# Fitting an antibody Fv to a charged, partly aromatic site on an HPt domain

This site asks a binder to do two jobs in a small space: cover exposed aromatic and aliphatic side chains, and supply polar partners for the acidic and basic groups between them. The target is an HPt domain-containing protein from Pirellulaceae, possibly just one domain of it, and the site spans helical surfaces and adjoining loops. Every structure and change in binding here is computed rather than measured.

Target: MDSGSGVQDNELFDELIIEFVDSLEGYLQRMDDFVASKDLDALGREAHKLKGCSGTLGFQKIRLRSELLEHQVRAAFWEEIEPSVAGLWEEIRAVNIDHIRERFLLSKSSGSAS

Starting Fv: VH: EVQLVESGGGLIQPGGSLRLSCAASGLTDDLLYMSWVRQAPGKGLEWVSVIGEGGSTIYADSVKGRFTISRDNSKNTLYLQMNSLRAEDTAVYYCARLLKEFQSWGQGTLVTVSS VL: DIQMTQSPSSLSASVGDRVTITCQASQDIKKYLNWYQQKPGKAPKLLIYDASNLHTGVPSRFSGSGSGTDFTFTISSLQPEDIATYYCQQAKSSSRTFGQGTRLEIK

This is the structural model for those sequences.
């Protein structure tokens, strides 16, 4: 089912990955705001969404940290929540965002000598 | 179905030590964010302690330095080590998992501290 | 620690009456307040979480409201099986402080 259309599926998947990667700073900025305001509901919703998206797109370390954060929020365990959000920042920076974006741009521009 | 069963309660003299156990079954994840809550006879509920990921622990001021919460994931068992016991520690002790709307409570074990 | 003060400490009412219990927090806990029912010899049972959300399987005659520091729990029409002690609990932090409890009796 997937072997004959793998090239087109990979290009669509790459576009979804770029969109997700571009959204990561927004997640973290919102999470920082919700930590500062002690908004457990909003933080839990962000963690849940990030867990789902990261799991679907294969960002397993982000998924695992988001799942743990979701539990921490349900327990209201602030001593772990704050370091856990910081750990998500570190994990997201470890995603080679510029390398992924550069590969996508090079793939799109391969037919033009620009 | 999550089930929690406490044990280890009994009669102890002031200054003594006692270890409570809470056997868990039906959990789909590790013993994360487990709590002890106690209730003195005829009195209200009092939160005692919680354990989180990586062994992070928080205690009520009334028990800090005397009680230690711990867990053994290989046995699905939560513990409360109680040292320097006082008459005020007399209570039914519940183990509980308090994750917002997802909660499980044991039926409790009685600790009596009396000379 | 966040202190939780319940009122009244005990209450008698007739079947069919509207029953109201209040809970006051010593500091702003937003909506992060739970209500529990406890019958003698039993563990507490969660009725309401986050001030107003009815827990699964709890009858609709139970309700809760409030935010910040002042919270209200209501039984709209008291039934005989509602005889119990009721506790509020702050859930803003993991140190889950409880109110002193309200003992509810039928006249």
């Amino acid at each position: 089912m997937d072997s004959g259309s793998g090239v087109q599926d990979n290009e669509l998947f790459d576009e979804l990955i770029i969109e997700f990667v571009d959204s990561l700073e927004g997640y973290l900025q919102r999470m920082d705001d919700f930590v500062a305001s002690k908004d457990l509901d909003a933080l839990g919703r962000e963690a849940h969404k990030l867990k789902g998206c990261s799991g679907t797109l294969g960002f397993q370390k982000i998924r695992l940290r988001s799942e743990l954060l979701e539990h921490q929020v349900r327990a209201a365990f602030w001593e772990e929540i704050e370091p856990s959000v910081a750990g998500l920042w570190e994990e997201i920076r470890a995603v080679n965002i510029d390398h992924i974006r550069e590969r996508f741009l090079l793939s799109k521009s391969s037919g033009s000598a620009s | 179905e999550v089930q929690l069963v406490e044990s280890g309660g009994g009669l102890i003299q002031p200054g003594g030590s006692l270890r409570l156990s809470c056997a868990a079954s039906g959990l789909t994840d590790d013993l994360l964010y487990m709590s002890w809550v106690r209730q003195a006879p005829g009195k209200g509920l009092e939160w005692v302690s919680v354990i989180g990921e990586g062994g992070s622990t928080i205690y009520a001021d009334s028990v800090k330095g005397r009680f230690t919460i711990s867990r053994d994931n290989s046995k699905n068992t939560l513990y409360l080590q109680m040292n320097s016991l006082r008459a005020e520690d007399t209570a039914v002790y519940y183990c509980a998992r308090l994750l917002k709307e997802f909660q499980s409570w044991g039926q409790g074990t009685l600790v009596t501290v009396s000379s | 620690d966040i202190q939780m003060t319940q009122s009244p400490s005990s209450l008698s009412a007739s079947v069919g009456d509207r029953v109201t219990i209040t809970c006051q927090a010593s500091q702003d806990i937003k909506k992060y307040l739970n209500w529990y029912q406890q019958k003698p010899g039993k563990a507490p049972k969660l009725l309401i979480y986050d001030a107003s959300n009815l827990h699964t399987g709890v009858p609709s005659r139970f309700s809760g409201s409030g935010s910040g520091t002042d919270f209200t729990f209501t039984i709209s029409s008291l039934q005989p099986e509602d005889i119990a002690t009721y506790y509020c609990q702050q859930a803003k932090s993991s140190s889950r402080t409880f109110g002193q409890g309200t003992r509810l009796e039928i006249k």

Residues marked HC or LC belong to the antibody's heavy or light chain, and all others belong to the target. Numbering is sequential along each chain. The baseline is the best design so far, beginning with the starting Fv.

## Trial 1

HC Tyr33→Ser + HC Lys100→Arg + LC Lys92→Gly is predicted to improve binding greatly. HC Arg100 keeps the lysine's salt bridge to Asp41 and its contacts with Arg74, and adds packing on Leu40 and Ala76. Plausibly the broad guanidinium group pairs with the acid while covering more surface.

HC Ser33 gives up the tyrosine's extensive packing and its hydrogen bond to Glu80, while the backbone at LC 92 switches its hydrogen bond from Trp78 to Lys38. No single mutation can be credited, and all three enter the baseline.

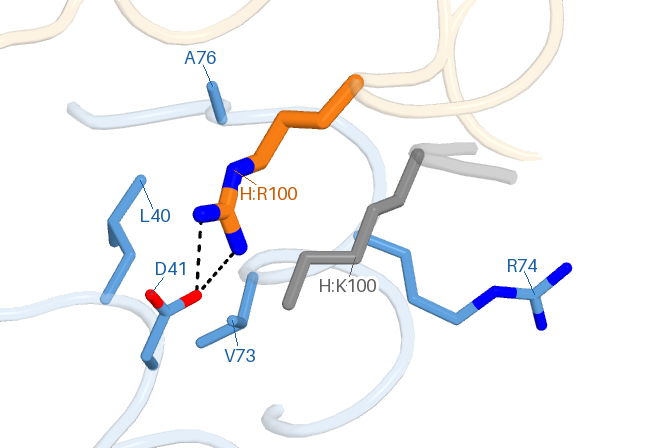
HC Lys100→Arg beside Leu40, Asp41 and Arg74, with the old side chain in gray, the new one in orange and target residues in blue. Throughout, dashed lines are the polar contacts of just the one model drawn; the discussion ignores those that don't recur across predictions.

## Trial 2

The HC Gly52→Leu + HC Ile58→Asp + LC Tyr32→Phe variant is predicted to bind far more weakly than the baseline. It has no reliable pose, so only the old contacts offer clues. LC Tyr32 hydrogen-bonds to the backbone of Lys38 and Leu40, and phenylalanine lacks its hydroxyl. HC Ile58 packs on Phe77 and Glu79, where aspartate could meet a like charge. The baseline stays.

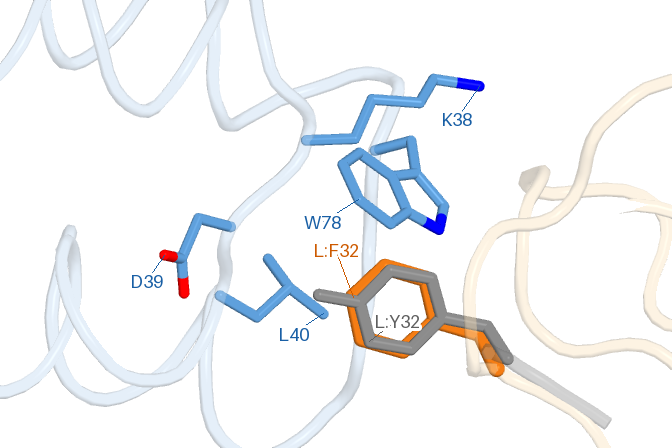
LC Tyr32→Phe near Lys38, Leu40 and Trp78, with the variant overlaid on the baseline pose.

## Trial 3

The expected effect of HC Asp29→Phe + HC Gly52→Ile + LC Ser94→Asn on affinity is strongly detrimental. LC Asn94 makes additional hydrogen bonds along Trp78 to Glu80, and HC Ile52 packs on Gln72 and Phe77, but HC Phe29 finds no lasting partner. Meanwhile, the HC Gly54 backbone loses Glu80 and HC Leu32 loses His71. Bulk at HC 52 may displace its neighbors. The set is dropped.

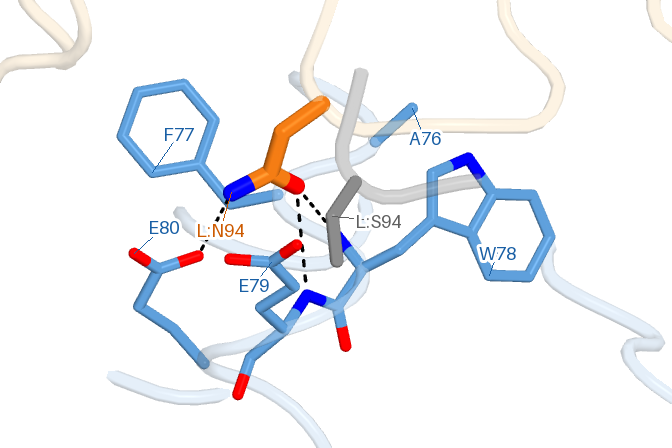
LC Ser94→Asn beside Phe77, Trp78, Glu79 and Glu80.

## Trial 4

HC Ile51→Ala + HC Glu53→Gln + HC Gly54→Phe + HC Leu99→Asp improves predicted binding. HC Phe54 keeps the glycine's backbone hydrogen bond to Glu80 and adds packing on Leu68 and Glu80. HC Gln53 trades contacts with Leu68 and His71 for its own backbone bond to Glu80. Removing a negative charge near that acid while covering a leucine makes chemical sense, though neither change is isolated.

HC Asp99 retains Ala75 but stops packing on Arg74, which gains a salt bridge from HC Asp30. HC Ala51 only grazes Phe77. All four mutations join the baseline.

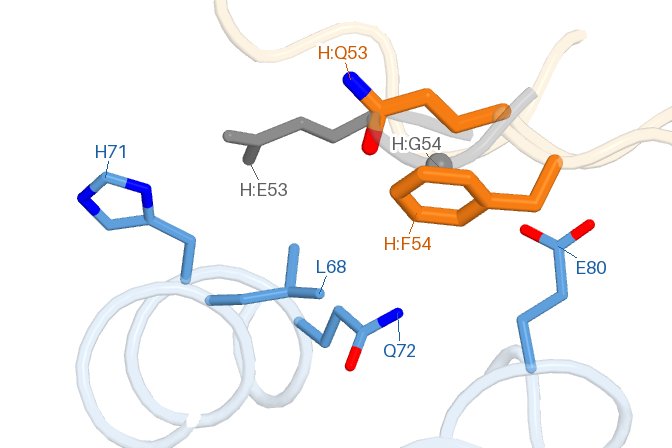
HC Gly54→Phe and HC Glu53→Gln near Leu68, His71, Gln72 and Glu80.

## Trial 5

For HC Ile58→Leu + HC Phe102→Lys + LC Lys30→Arg, computed binding is much weaker than the baseline's. HC Lys102 loses the ring's packing on Arg74, perhaps because a cation is a poor partner for arginine. The backbones of HC Gln53 and HC Gly55 also release Glu80. HC Leu58 still packs on Glu79, and LC Arg30 adds a hydrogen bond to the Ser37 backbone, but the set is not kept.

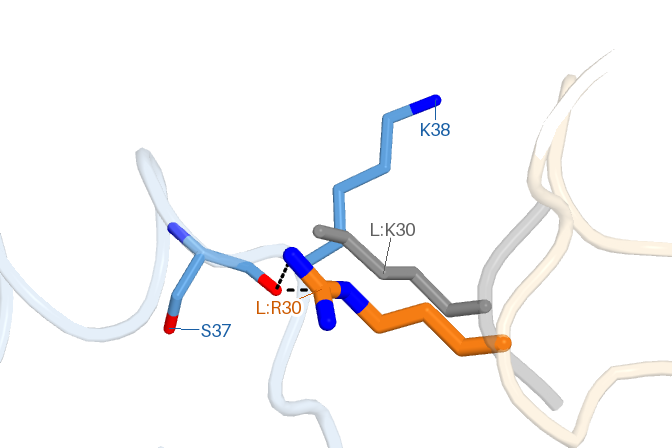
LC Lys30→Arg beside Ser37 and Lys38.

## Trial 6

The predicted effect of HC Gly55→Thr + HC Ile58→Leu + HC Gln103→Pro on affinity is detrimental. HC Thr55 loses the glycine's backbone hydrogen bond to Glu80, while HC Leu58 preserves packing on Glu79. Neither residue at HC 103 makes steady target contact, but the adjacent HC Phe102 comes off Arg74, possibly because proline reshapes the loop. The baseline is unchanged.

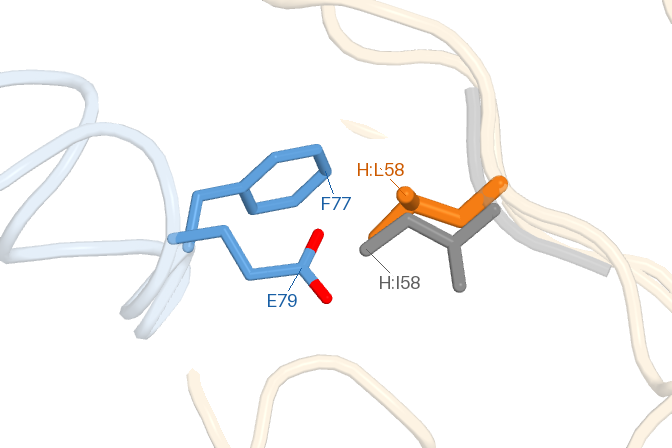
HC Ile58→Leu near Phe77 and Glu79, with the baseline overlaid on the variant's pose.

## Trial 7

HC Ser33→Phe + HC Gln53→Asn + LC Ala91→Asp + LC Ser94→Met sharply weakens predicted binding. The variant cannot be placed with confidence. In the baseline, HC Ser33 and LC Ser94 pack on Phe77, LC Ala91 and LC Ser94 hydrogen-bond to Trp78, and HC Gln53 bonds to Glu80. Larger side chains could crowd this loop, but the cause is unresolved. Nothing carries forward.

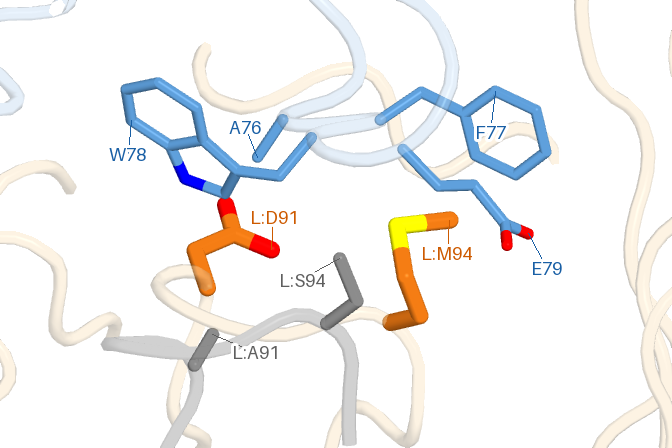
LC Ser94→Met and LC Ala91→Asp near Phe77, Trp78 and Glu79.

## Trial 8

Modelled binding of the HC Ser56→Thr + HC Phe102→Lys + LC Ser93→Ile variant falls far below the baseline's. HC Thr56 retains a hydrogen bond to Glu80 but loses the serine's backbone bond to it and the packing on Glu79. HC Lys102 again leaves Arg74. LC Ile93 makes little contact, like the serine before it, and nearby LC Ala91 loses its bond to Trp78. These mutations are set aside.

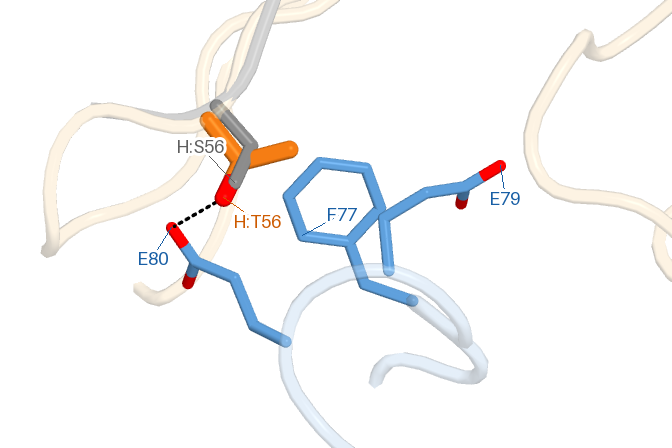
HC Ser56→Thr beside Phe77, Glu79 and Glu80.

## Trial 9

The computed effect of HC Ser33→Tyr + HC Gln53→Glu + LC Gly92→Lys on affinity is strongly detrimental. No dependable pose emerges. The replaced residues contact Phe77, Glu80 and Lys38, respectively. All three mutations restore residues that the starting interface accommodated, so their fit probably depends on the surrounding sequence. The baseline holds.

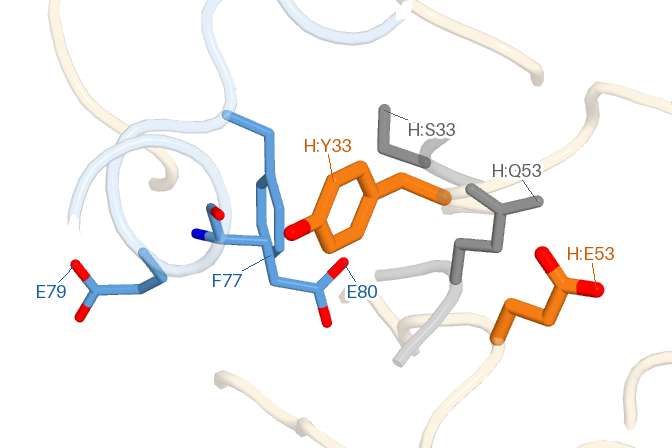
HC Ser33→Tyr and HC Gln53→Glu near Phe77, Glu79 and Glu80, with the variant overlaid on the baseline pose.

## Trial 10

HC Leu32→Tyr + HC Phe54→Leu + HC Arg100→Gln + LC Ser94→Arg is expected to weaken binding greatly. The pose shifts. Neutral HC Gln100 loses the Asp41 salt bridge, and HC Leu54 no longer covers Leu68. HC Tyr32 reaches toward Glu67, abandoning Gln72, Arg74 and Ala75, and HC Asp30 loses its bridge to Arg74. LC Arg94 gains a salt bridge to Glu79 but gives up the serine's bonds to the target backbone. The variant is discarded.

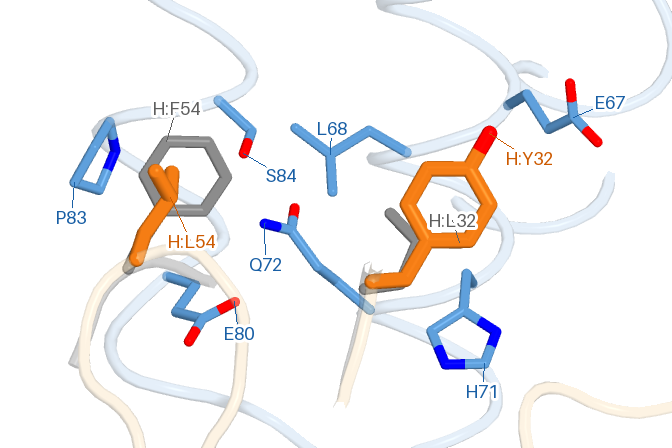
HC Leu32→Tyr and HC Phe54→Leu near Glu67, Leu68, His71 and Glu80, with the baseline overlaid on the variant's pose.

## Trial 11

With HC Gly52→Val + HC Gly55→Leu + HC Ser56→Arg, predicted binding is far weaker than the baseline's. HC Arg56 bridges Glu79 and Glu80, and both new aliphatic side chains pack on Phe77. However, the backbone bonds from HC 55 and HC 56 to Glu80 disappear, and HC Leu32 loses Gln72 and Ala75. I read this as a loop whose close backbone fit matters more than extra charge pairing. The baseline remains.

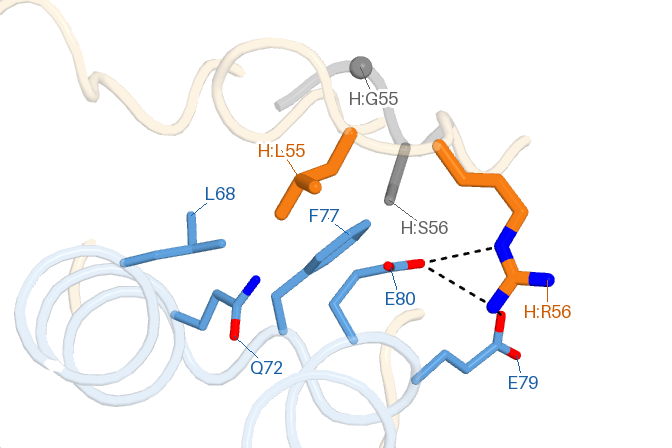
HC Ser56→Arg and HC Gly55→Leu near Gln72, Phe77, Glu79 and Glu80, with the baseline overlaid on the variant's pose.

## Trial 12

The modelled effect of HC Leu32→Tyr + HC Asp99→Ser + HC Phe102→Ser + LC Ser94→Gly on affinity is strongly detrimental. HC Tyr32 packs on Leu68 and His71 but again misses Gln72, Arg74 and Ala75. The smaller replacements all shed contacts: HC Ser99 loosens from Ala75, HC Ser102 leaves Arg74, and LC Gly94 loses the bonds to the Trp78 and Glu79 backbone. None is retained.

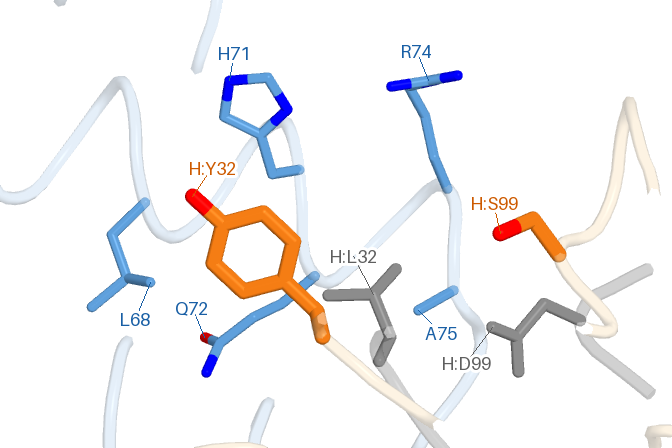
HC Leu32→Tyr and HC Asp99→Ser near Leu68, His71, Arg74 and Ala75.

## Trial 13

HC Ala51→Ile + HC Gln53→Glu + HC Arg100→Lys greatly weakens predicted binding. HC Lys100 still pairs with Asp41 but lacks arginine's packing on Leu40 and Ala75 and its bond to the Val73 backbone. HC Glu53 puts a negative charge near Glu80, while HC 51 only brushes Phe77 either way. The HC Asp30 bridge to Arg74 also goes. Reduced coverage and repulsion may both contribute, and the baseline stands.

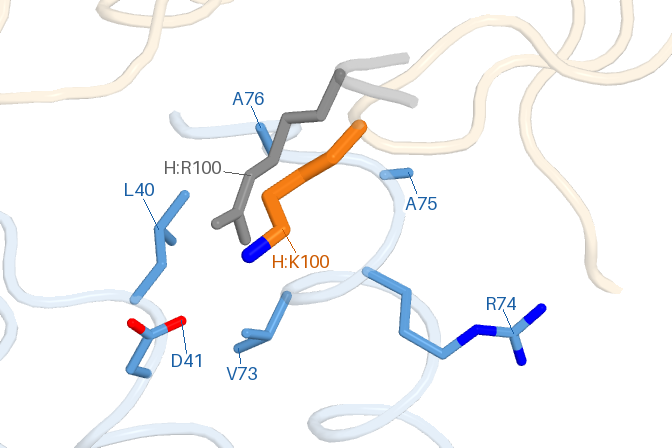
HC Arg100→Lys beside Leu40, Asp41, Val73, Arg74 and Ala75.

## Trial 14

The HC Asp30→Gln + HC Leu32→Ile + LC Ser94→Trp variant is computed to bind much more weakly than the baseline. HC Gln30 exchanges the Arg74 salt bridge for contacts with His71, and HC Ile32 trades Arg74 for Phe77. LC Trp94 packs on Glu79 without the serine's hydrogen bonds. Arg74 thus loses both charge pairing and cover, which may explain part of the drop. The set is rejected.

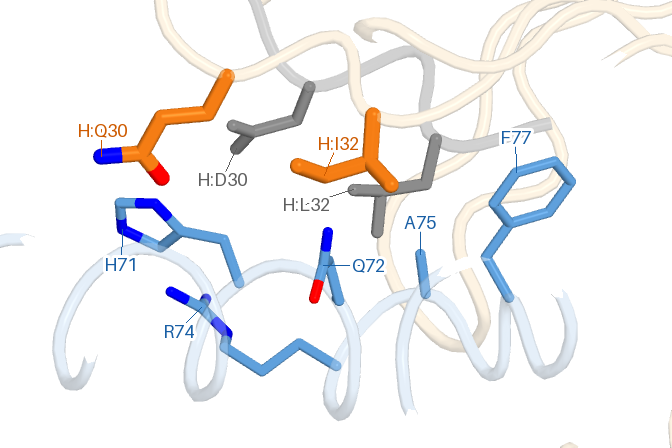
HC Leu32→Ile and HC Asp30→Gln near His71, Arg74 and Phe77.

## Trial 15

The expected effect of HC Phe54→Trp + HC Phe102→Trp + LC Tyr32→Leu + LC Ser94→Ala on affinity is strongly detrimental. Without a trustworthy pose, any explanation is tentative. The tryptophans may be too large where phenylalanines meet Leu68 and Arg74, and both LC mutations remove hydroxyls from residues that hydrogen-bond to the target backbone. The baseline is kept.

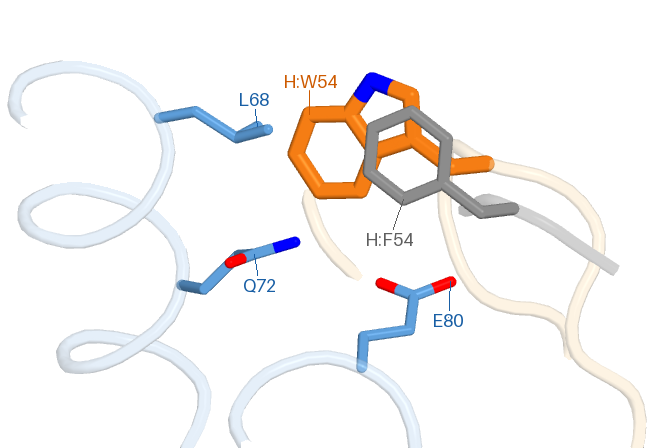
HC Phe54→Trp near Leu68, Gln72 and Glu80.

## The resulting design

The best design comes from trial 4. It carries HC Tyr33→Ser + HC Ile51→Ala + HC Glu53→Gln + HC Gly54→Phe + HC Leu99→Asp + HC Lys100→Arg + LC Lys92→Gly. Its interface is modelled confidently, and its predicted binding is far stronger than that of the starting Fv.

Final Fv: VH: EVQLVESGGGLIQPGGSLRLSCAASGLTDDLLSMSWVRQAPGKGLEWVSVAGQFGSTIYADSVKGRFTISRDNSKNTLYLQMNSLRAEDTAVYYCARLDREFQSWGQGTLVTVSS VL: DIQMTQSPSSLSASVGDRVTITCQASQDIKKYLNWYQQKPGKAPKLLIYDASNLHTGVPSRFSGSGSGTDFTFTISSLQPEDIATYYCQQAGSSSRTFGQGTRLEIK

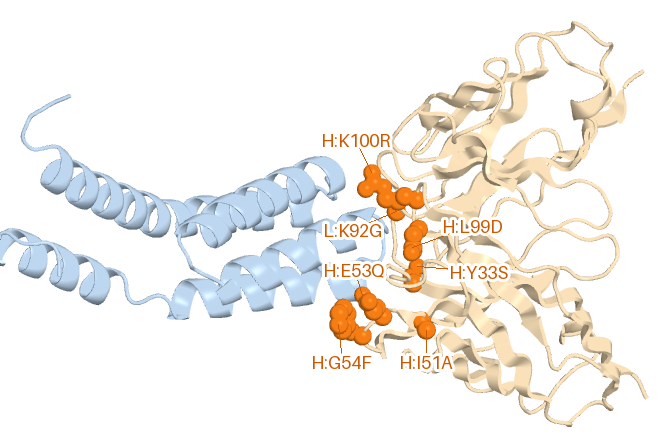
The final complex, with the target in pale blue, the Fv in pale orange and side chains that differ from the start as orange spheres.

## What this target wants

Because the mutations came in groups, these preferences are inferences. Around Asp41, the predictions favor positive charge: LC Lys31, and arginine at HC 100, which also covers Leu40 and Ala75. Around Arg74, they favor an acid at HC 30, with packing from leucine at HC 32 and phenylalanine at HC 102.

At Glu80, they favor backbone hydrogen bonds from HC 53 to 56, with neutral glutamine at HC 53, phenylalanine over Leu68 at HC 54, glycine at HC 55 and serine at HC 56. Near Phe77, they favor small residues at HC 33 and HC 52. The exposed target backbone suits hydroxyl-bearing residues: LC Tyr32 at Lys38 and Leu40, and LC Ser94 at Trp78 and Glu79.

The predictions argue against adding bulk at HC 52 or HC 55, placing an acid beside Glu80, stripping partners from Arg74, or trading backbone hydrogen bonds for new salt bridges.